# A minibinder for Helicobacter D,D-heptose 1,7-bisphosphate phosphatase

The target was D,D-heptose 1,7-bisphosphate phosphatase from Helicobacter, an enzyme that helps make heptose building blocks for lipopolysaccharide. The site combined a helical face with neighbouring strands and loops, presenting hydrophobic side chains among charged ones.

Target sequence: MQKAIFFDRDGVINKDFGYVHKVQDFIFFEDFFACAAAFKTKNYKLIVVTNQSGIERGYYDVEDFLKLSKFMQDSIFKKLKFRLDRIYFCPFLNDEKKRKPAPGMIFQAQSDFNLNLSECLLVGDNISDIKAGQNAGVGELFLINRDFKNIDSNNLNAKVINNLNEIIK

The binder was a three-helix protein of 67 residues.

Starting sequence: METEEIKRLKAQLREAIKQLQAAIAEAAAGNDTPAIKRKKRRLIELILPLISRLPFSAIIEVFLEGQ

Structure prediction before any mutation:
């Protein structure tokens, strides 16, 4: 069985300005590159799971999302000489099986890559990300708090971090 | 090399994206009726399984060929 690290996109890989869908608005967090490289070296699959309800809301379409995803992957490749293994997204406002905090995208990745989820990691910036990981049985969960806000994580089995360098070990 | 299943899924994805693009263009021309909104949702629902079954490289090839 294989291992993966699951990344949320907005707020983890790129700055979250709300409904980011244009190339000019996609700004990487620089610590993502070191994190991706470290886990690639450890033979983890690098997987994105992202809620994209802006598509159903009509703010952008699937083609806009795919174009931005291509830009993201090309930028990663230019810097790191590899791409992320898969990007999963949910374009709907309501999807009880797929939209985080539901675990459906994680379960699809488990099937596609033959993953042992108890040996996988997940990092997100929202409680819904952590709950998706919990509902799927992901082994280690990280809530990234880039703005140093007060976080009530008492009922979350997740480690609060401030940057991605904290999980490279 | 691609399997026949991957080729078939790419063709289905390519066609679904073209139809979605046409519906979006109609909406942008001022005809974003409830019927067009429903058509866009149905096309997205057809696209998602296709995307989830294809490797990223195959999805990118469909996007580049659609230019």
């Amino acid at each position: 069985m294989q291992k993966a690290i699951f990344f949320d996109r907005d707020g983890v890989i790129n700055k979250d300005f709300g409904y980011v869908h244009k190339v000019q608005d996609f700004i990487f967090f620089e610590d993502f590159f070191a994190c991706a490289a470290a886990f690639k070296t450890k033979n983890y699959k690098l997987i994105v799971v992202t809620n994209q309800s802006g598509i159903e809301r009509g703010y952008y379409d699937v083609e806009d999302f795919l174009k931005l995803s291509k830009f993201m992957q090309d930028s990663i490749f230019k810097k790191l000489k590899f791409r992320l293994d898969r990007i999963y997204f949910c374009p709907f406002l309501n999807d009880e099986k797929k939209r985080k905090p539901a675990p459906g995208m994680i379960f699809q990745a488990q099937s596609d890559f033959n993953l042992n989820l108890s040996e996988c990691l997940l990092v997100g910036d929202n409680i819904s990300d952590i709950k998706a990981g919990q509902n799927a049985g992901v082994g280690e969960l990280f809530l990234i708090n880039r703005d140093f806000k007060n976080i009530d994580s008492n009922n979350l089995n997740a480690k609060v971090i401030n940057n991605l360098n904290e999980i490279i070990k | 090399m691609e399997t026949e299943e991957i080729k078939r899924l790419k063709a289905q994805l390519r066609e679904a994206i073209k139809q979605l693009q046409a519906a979006i263009a109609e909406a942008a021309a001022g005809n974003d009726t409830p019927a067009i909104k429903r058509k866009k949702r149905r096309l997205i629902e057809l696209i998602l399984p296709l995307i989830s079954r294809l490797p990223f490289s195959a999805i990118i090839e469909v996007f580049l060929e659609g230019q």

All structures and binding changes described here were computational predictions, not measurements.

At the start, binder helix 2 laid I44, E45, L48 and I51 across a patch formed by target L66, F89, P91 and F92, while its R41 made a salt bridge with target E56. From helix 1, Q21 hydrogen-bonded to target E63. Helix 3 set F56, I60 and F63 along the target helix bearing E63, K70 and Q73. Each trial modified the working design, the best variant up to that point, and was compared with it.

## Helix 2 and its neighbours

In trial 1, following E45Y+S52K, the target was predicted to be bound less well than by the starting design. Binder E45 had rested against target F92, and binder S52 had grazed target R86. The variant could not be placed reliably, so its contacts were unknown, and neither substitution could be blamed alone.

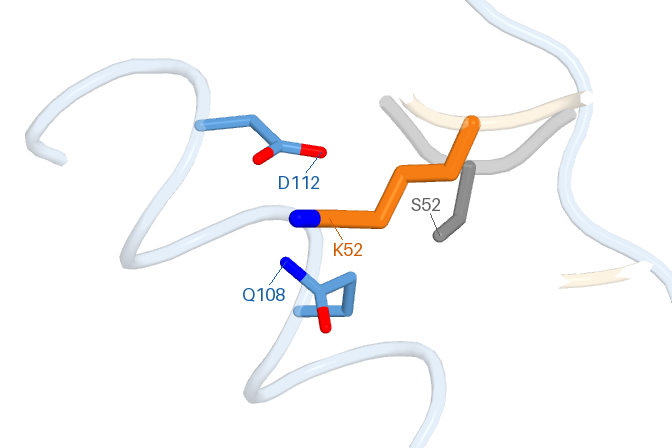
S52K is shown near target Q108 and D112, with the old side chain gray, the new one orange and target residues blue. Only one of the repeated predictions is pictured each time, with dashes for its possible hydrogen bonds; the text follows the consensus of the predictions, so the two can differ.

Trial 2 introduced E45I+F63G, and predicted affinity worsened. The pair replaced the glutamate beside target F92 and removed the helix 3 ring that had leaned on target E63. No dependable binding arrangement emerged. Glycine can destabilize a helix, but its effect could not be separated from that of the isoleucine.

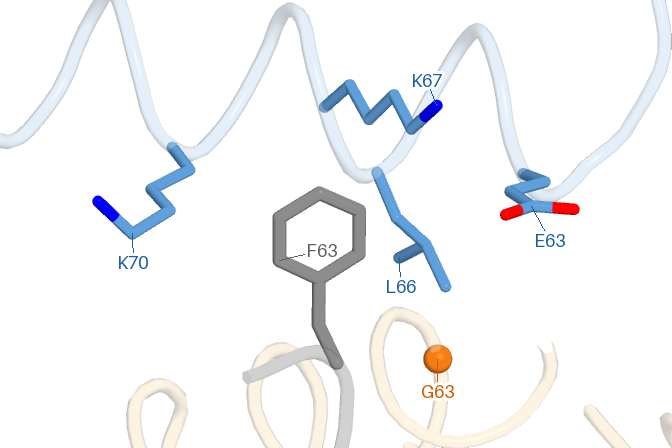
F63G is shown with target E63, L66, K67 and K70.

In trial 3, the S52N variant was predicted to perform better against the target than the starting design. Where serine had only brushed target R86, asparagine made a hydrogen bond with it involving the backbone and packed against target Y88. Binder I59 also gained contact with target L66. The longer amide side chain probably reached the target's strand more easily. S52N entered the working design.

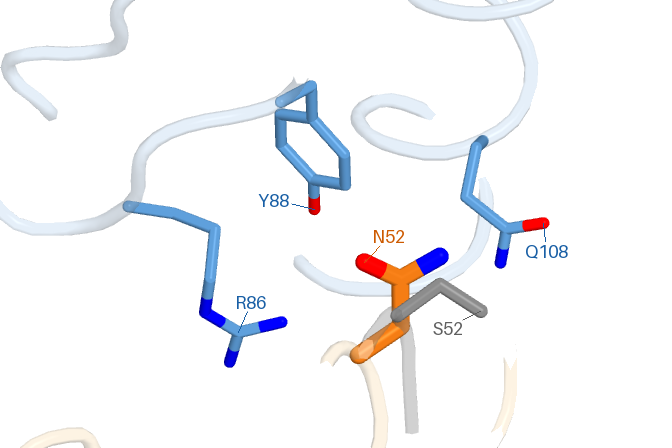
S52N is shown with target R86, Y88 and Q108.

Following R41F in trial 4, modelled binding was far weaker. On helix 2, R41 had paired with target E56, lain against target F92 and hydrogen-bonded to the backbone of target N94. Phenylalanine offers a packing surface but neither charge nor side-chain hydrogen bonds, which may explain why the variant found no settled position.

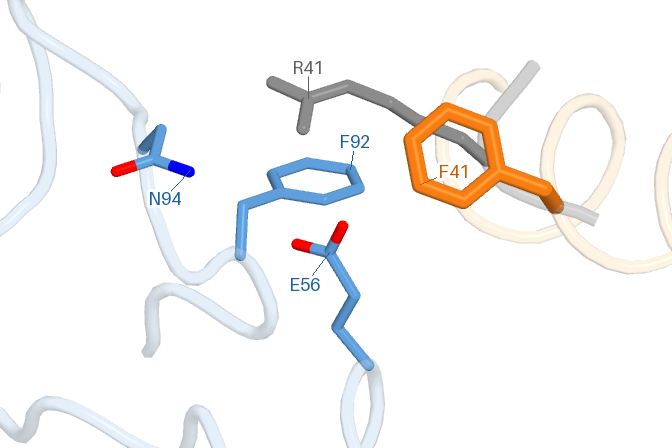
R41F is shown with target E56, F92 and N94.

## The target helix and the adjoining loop

Trial 5 combined I17F+F56E, and computed affinity improved. On helix 1, I17 had made no lasting contact, whereas F17 reached target V62 and L66, hydrophobic partners well suited to a ring. On helix 3, F56 had packed against target S69, K70 and Q73, while the new glutamate only skimmed target K70, Q73 and R83. Binder I59 lost its contact with target L66. The new ring's packing may have outweighed these losses, or the glutamate may have suited its basic neighbours. Neither substitution was tested alone, and both were carried forward.

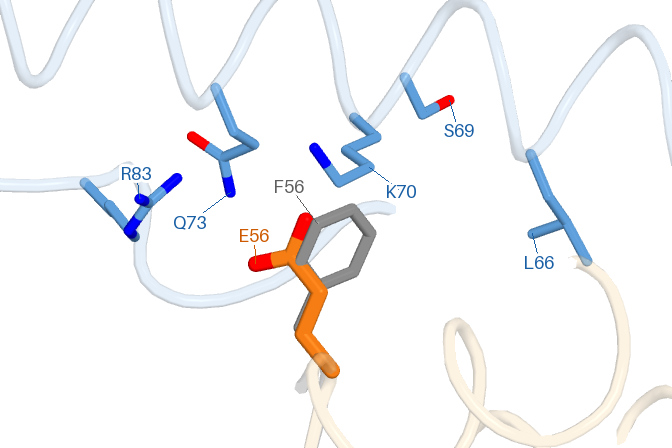
F56E is shown with target L66, S69, K70, Q73 and R83.

The I44E variant of trial 6 was predicted to perform far worse than the working design. Binder I44, on helix 2, had nestled among target V62, P91 and F92, and with glutamate there the complex could not be modelled with confidence. Burying a charge among nonpolar groups strips away its water without supplying a partner, a likely reason for the loss.

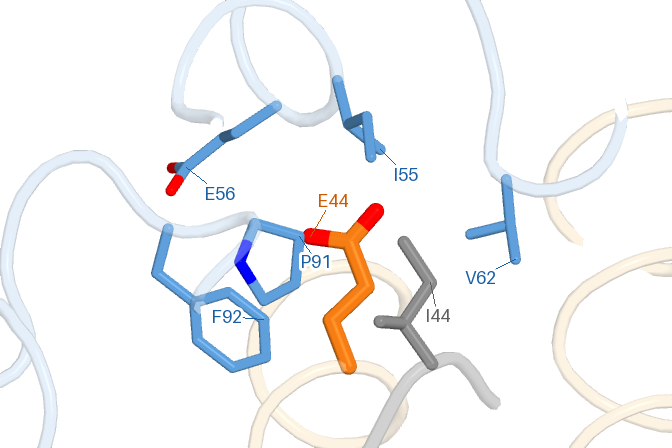
I44E is shown with target I55, E56, V62, P91 and F92.

After Q21R in trial 7, the target was expected to be bound more tightly. The hydrogen bond from this helix 1 position to target E63 became a salt bridge, and binder F17 gained packing against the same glutamate. A long, positive side chain plausibly complemented the acid better than a neutral amide had. Q21R was kept.

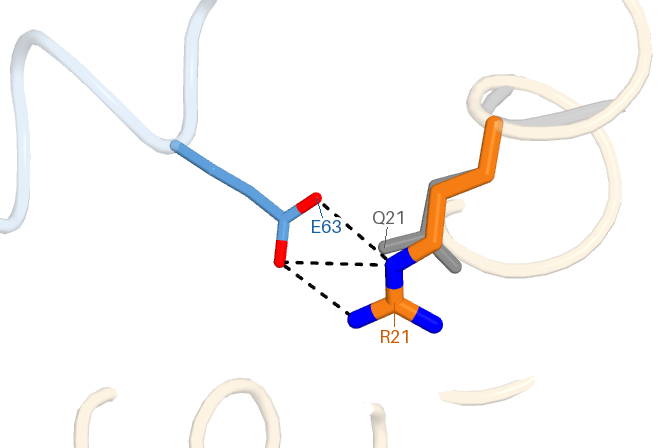
Q21R is shown with target E63.

Trial 8 paired E45I+E56D, and predicted affinity fell. Binder I45 still lay against target F92, as glutamate had. The shorter binder D56 lost the light contacts with target K70, Q73 and R83. These modest differences did not reveal which substitution was responsible.

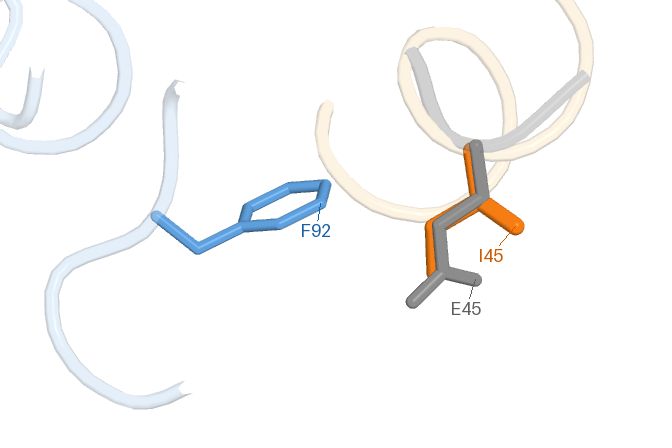
E45I is shown with target F92.

In trial 9, the I51V variant performed worse in the predictions than the working design. From helix 2, isoleucine had spanned target L66 and F89, but valine, one carbon smaller, reached only L66. Binder N52 gained a hydrogen bond to target D112, apparently too little to offset the lost packing.

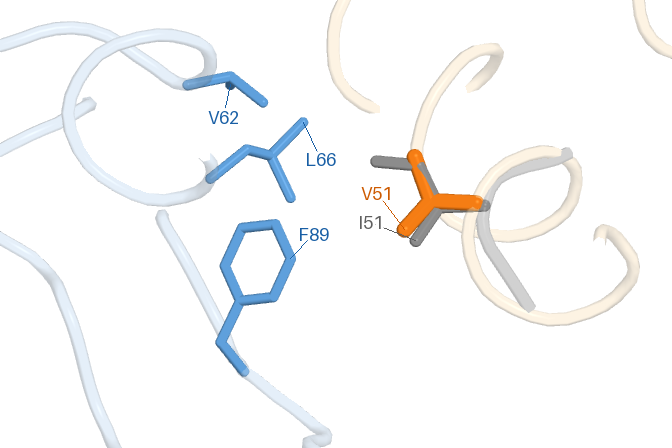
I51V is shown with target V62, L66 and F89.

Following R21H+E45F in trial 10, predicted binding was far poorer. Binder R21 had bridged to target E63 and binder E45 had touched target F92, but the variant had no trustworthy placement. Histidine is shorter than arginine and mostly neutral, so it probably could not sustain the salt bridge, although E45F may also have contributed.

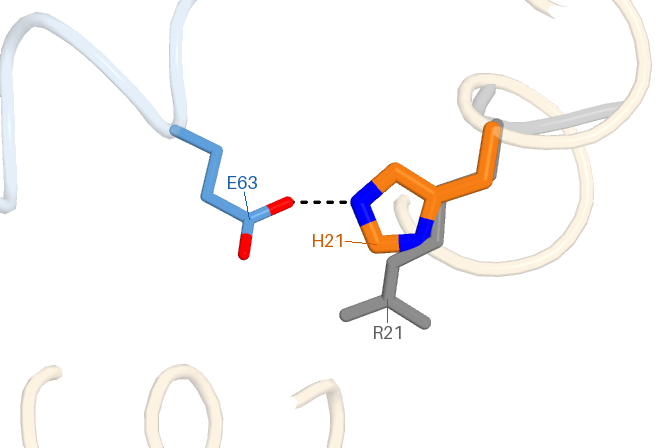
R21H is shown with target E63.

Trial 11 made R21K, and modelled affinity worsened. Lysine retained the salt bridge with target E63, so positive charge was evidently not the whole story. Arginine's broad guanidinium group may have offered better hydrogen-bond geometry, though the contacts themselves did not distinguish the two.

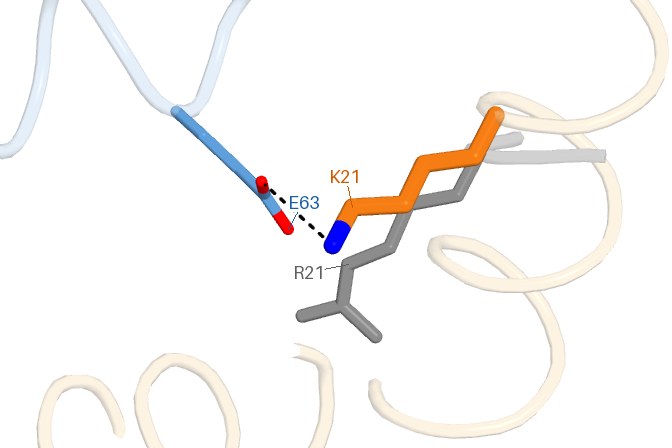
R21K is shown with target E63.

The I44K variant of trial 12 was predicted to fare far worse than the working design. Lysine left the patch of target V62, P91 and F92 for target D61, and the binder shifted. Binder R41 lost its salt bridge with target E56 and its packing against target F92, while binder I24 parted from target D61. New packing, from binder R21 to target E63 and from binder I47 and I51 to target V62, did not compensate. Together with I44E, this suggested that the patch disfavored charge of either sign.

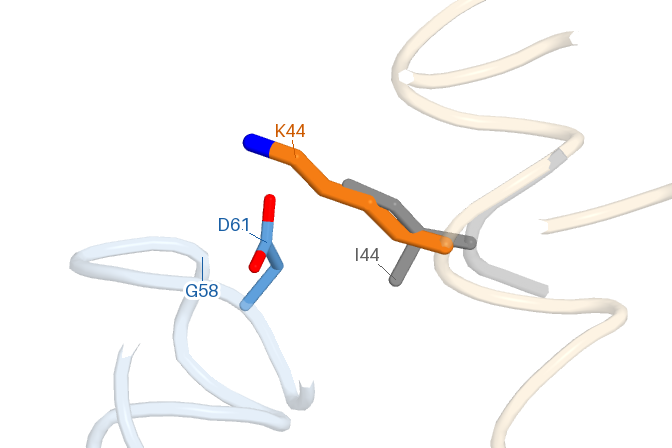
I44K is shown near target G58 and D61, with the old binder laid onto the new pose.

With E45K in trial 13, the target was expected to be bound less well. Lysine packed against target F92 just as glutamate had, so the contacts did not explain the decline. This trial isolated position 45, and a preference for negative charge there would also fit the earlier paired substitutions.

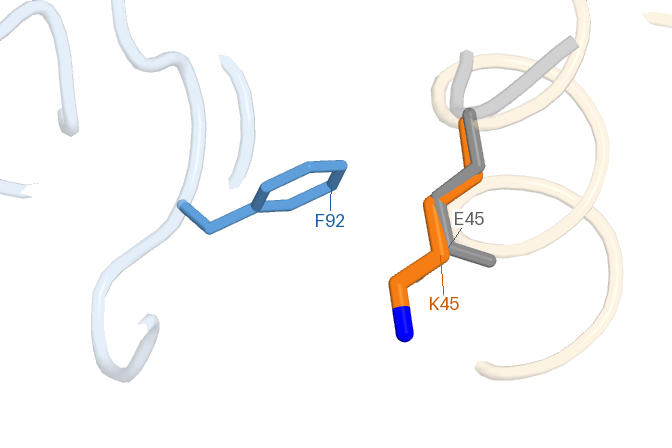
E45K is shown with target F92.

## The binder's amino terminus and the site's margins

Trial 14 introduced T3S, and predicted affinity was about the same. Neither residue made steady contact with the target from this loop, so losing a methyl group presumably mattered little. The working design retained T3.

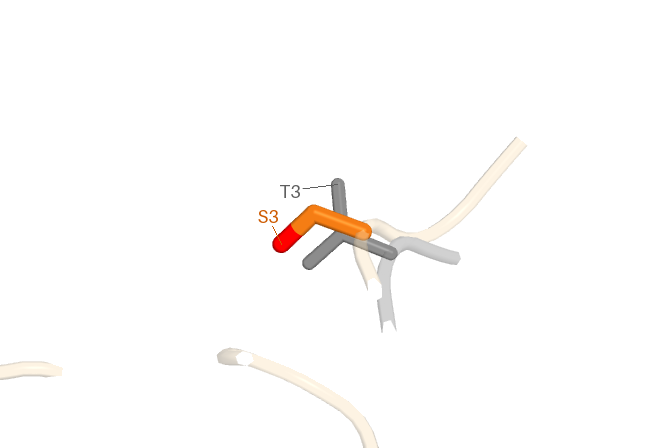
T3S is shown with no target residue close enough to be drawn.

In trial 15, the I47F variant was computed to perform far worse than the working design. On helix 2, I47 had only grazed target V62. Phenylalanine packed against it, and binder R21 gained packing against target E63, but binder F17 lost target V62 and binder F63 lost target L66. The added bulk seemed to crowd out neighbours that were already well placed.

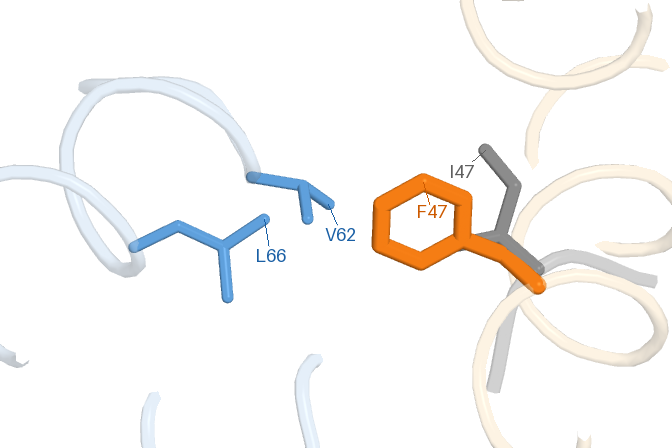
I47F is shown with target V62 and L66.

## Polar contacts and helix 3

Following R41Y in trial 16, predicted binding was far weaker, and no reliable arrangement emerged to replace arginine's contacts with target E56, F92 and N94. Tyrosine can donate a hydrogen bond, yet like phenylalanine it carries no positive charge. Both results pointed to a need for arginine's charge and flexible reach.

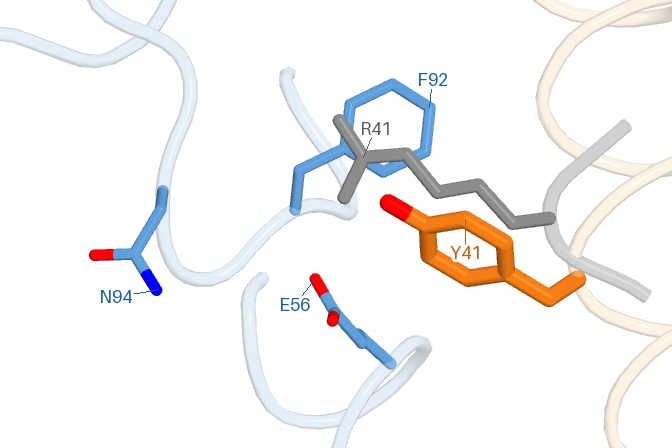
R41Y is shown with target E56, F92 and N94.

Trial 17 made N52T, and computed affinity dropped. Asparagine's hydrogen bond with target R86 and packing against target Y88 gave way to glancing contacts with target R86 and D112. Like the original serine, threonine was polar but probably too short to engage the strand.

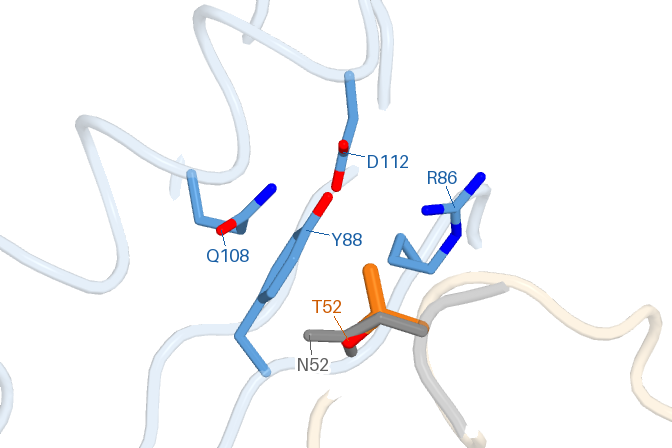
N52T is shown with target R86, Y88, Q108 and D112.

The F63V variant of trial 18 was predicted to outperform the working design. On helix 3, phenylalanine had contacted target E63, L66 and K67. Valine gave up E63 but kept the others, and binder Q67 now packed against and hydrogen-bonded to target K67. A smaller hydrophobic side chain may have let the binder's tail approach while preserving packing that glycine could not offer. F63V was kept.

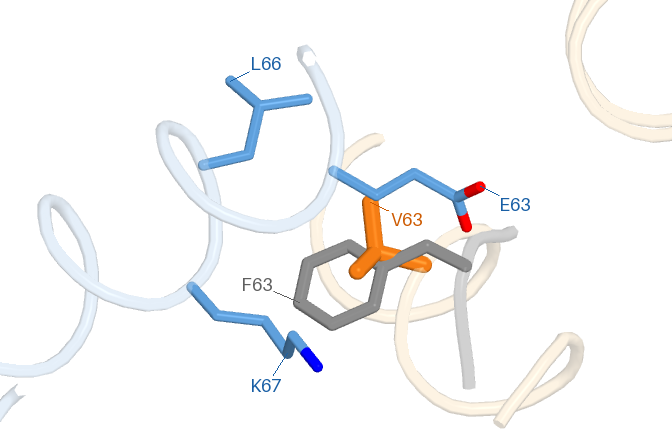
F63V is shown with target E63, L66 and K67.

## The interface as a whole

The best design carried I17F+Q21R+S52N+F56E+F63V. It was predicted to bind far better than the start, and its interface was modelled with confidence.

Final sequence: METEEIKRLKAQLREAFKQLRAAIAEAAAGNDTPAIKRKKRRLIELILPLINRLPESAIIEVVLEGQ

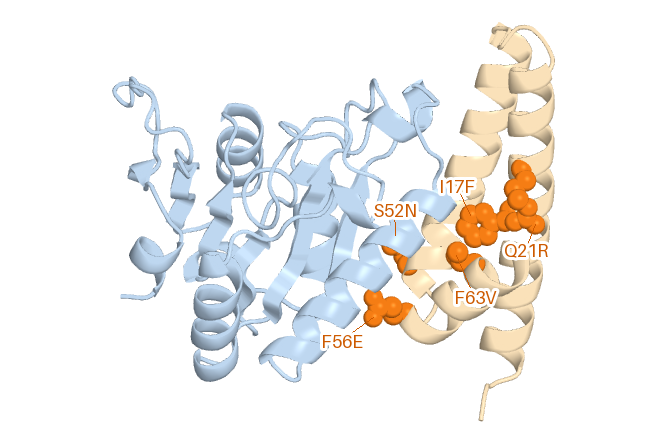
The final complex is shown with the target pale blue, the binder pale orange and side chains that differ from the start as orange spheres.

The predictions favored a hydrophobic centre, with binder I44, L48 and I51 covering target V62, L66, F89, P91 and F92. Around it, they favored arginine at binder positions 21 and 41, facing target E63 and E56 respectively, asparagine at 52 beside target R86, and a compact valine at 63. Glutamate remained preferred at binder position 45, for reasons the contacts left open. Binder F17 extended the hydrophobic packing, though its predicted benefit was seen only together with F56E.

On the binder, the predictions argued most strongly against charge at position 44, aromatic replacements at 41 and a bulky ring at 47. They also disfavored lysine at 21 or 45 and shorter side chains at 51 or 52.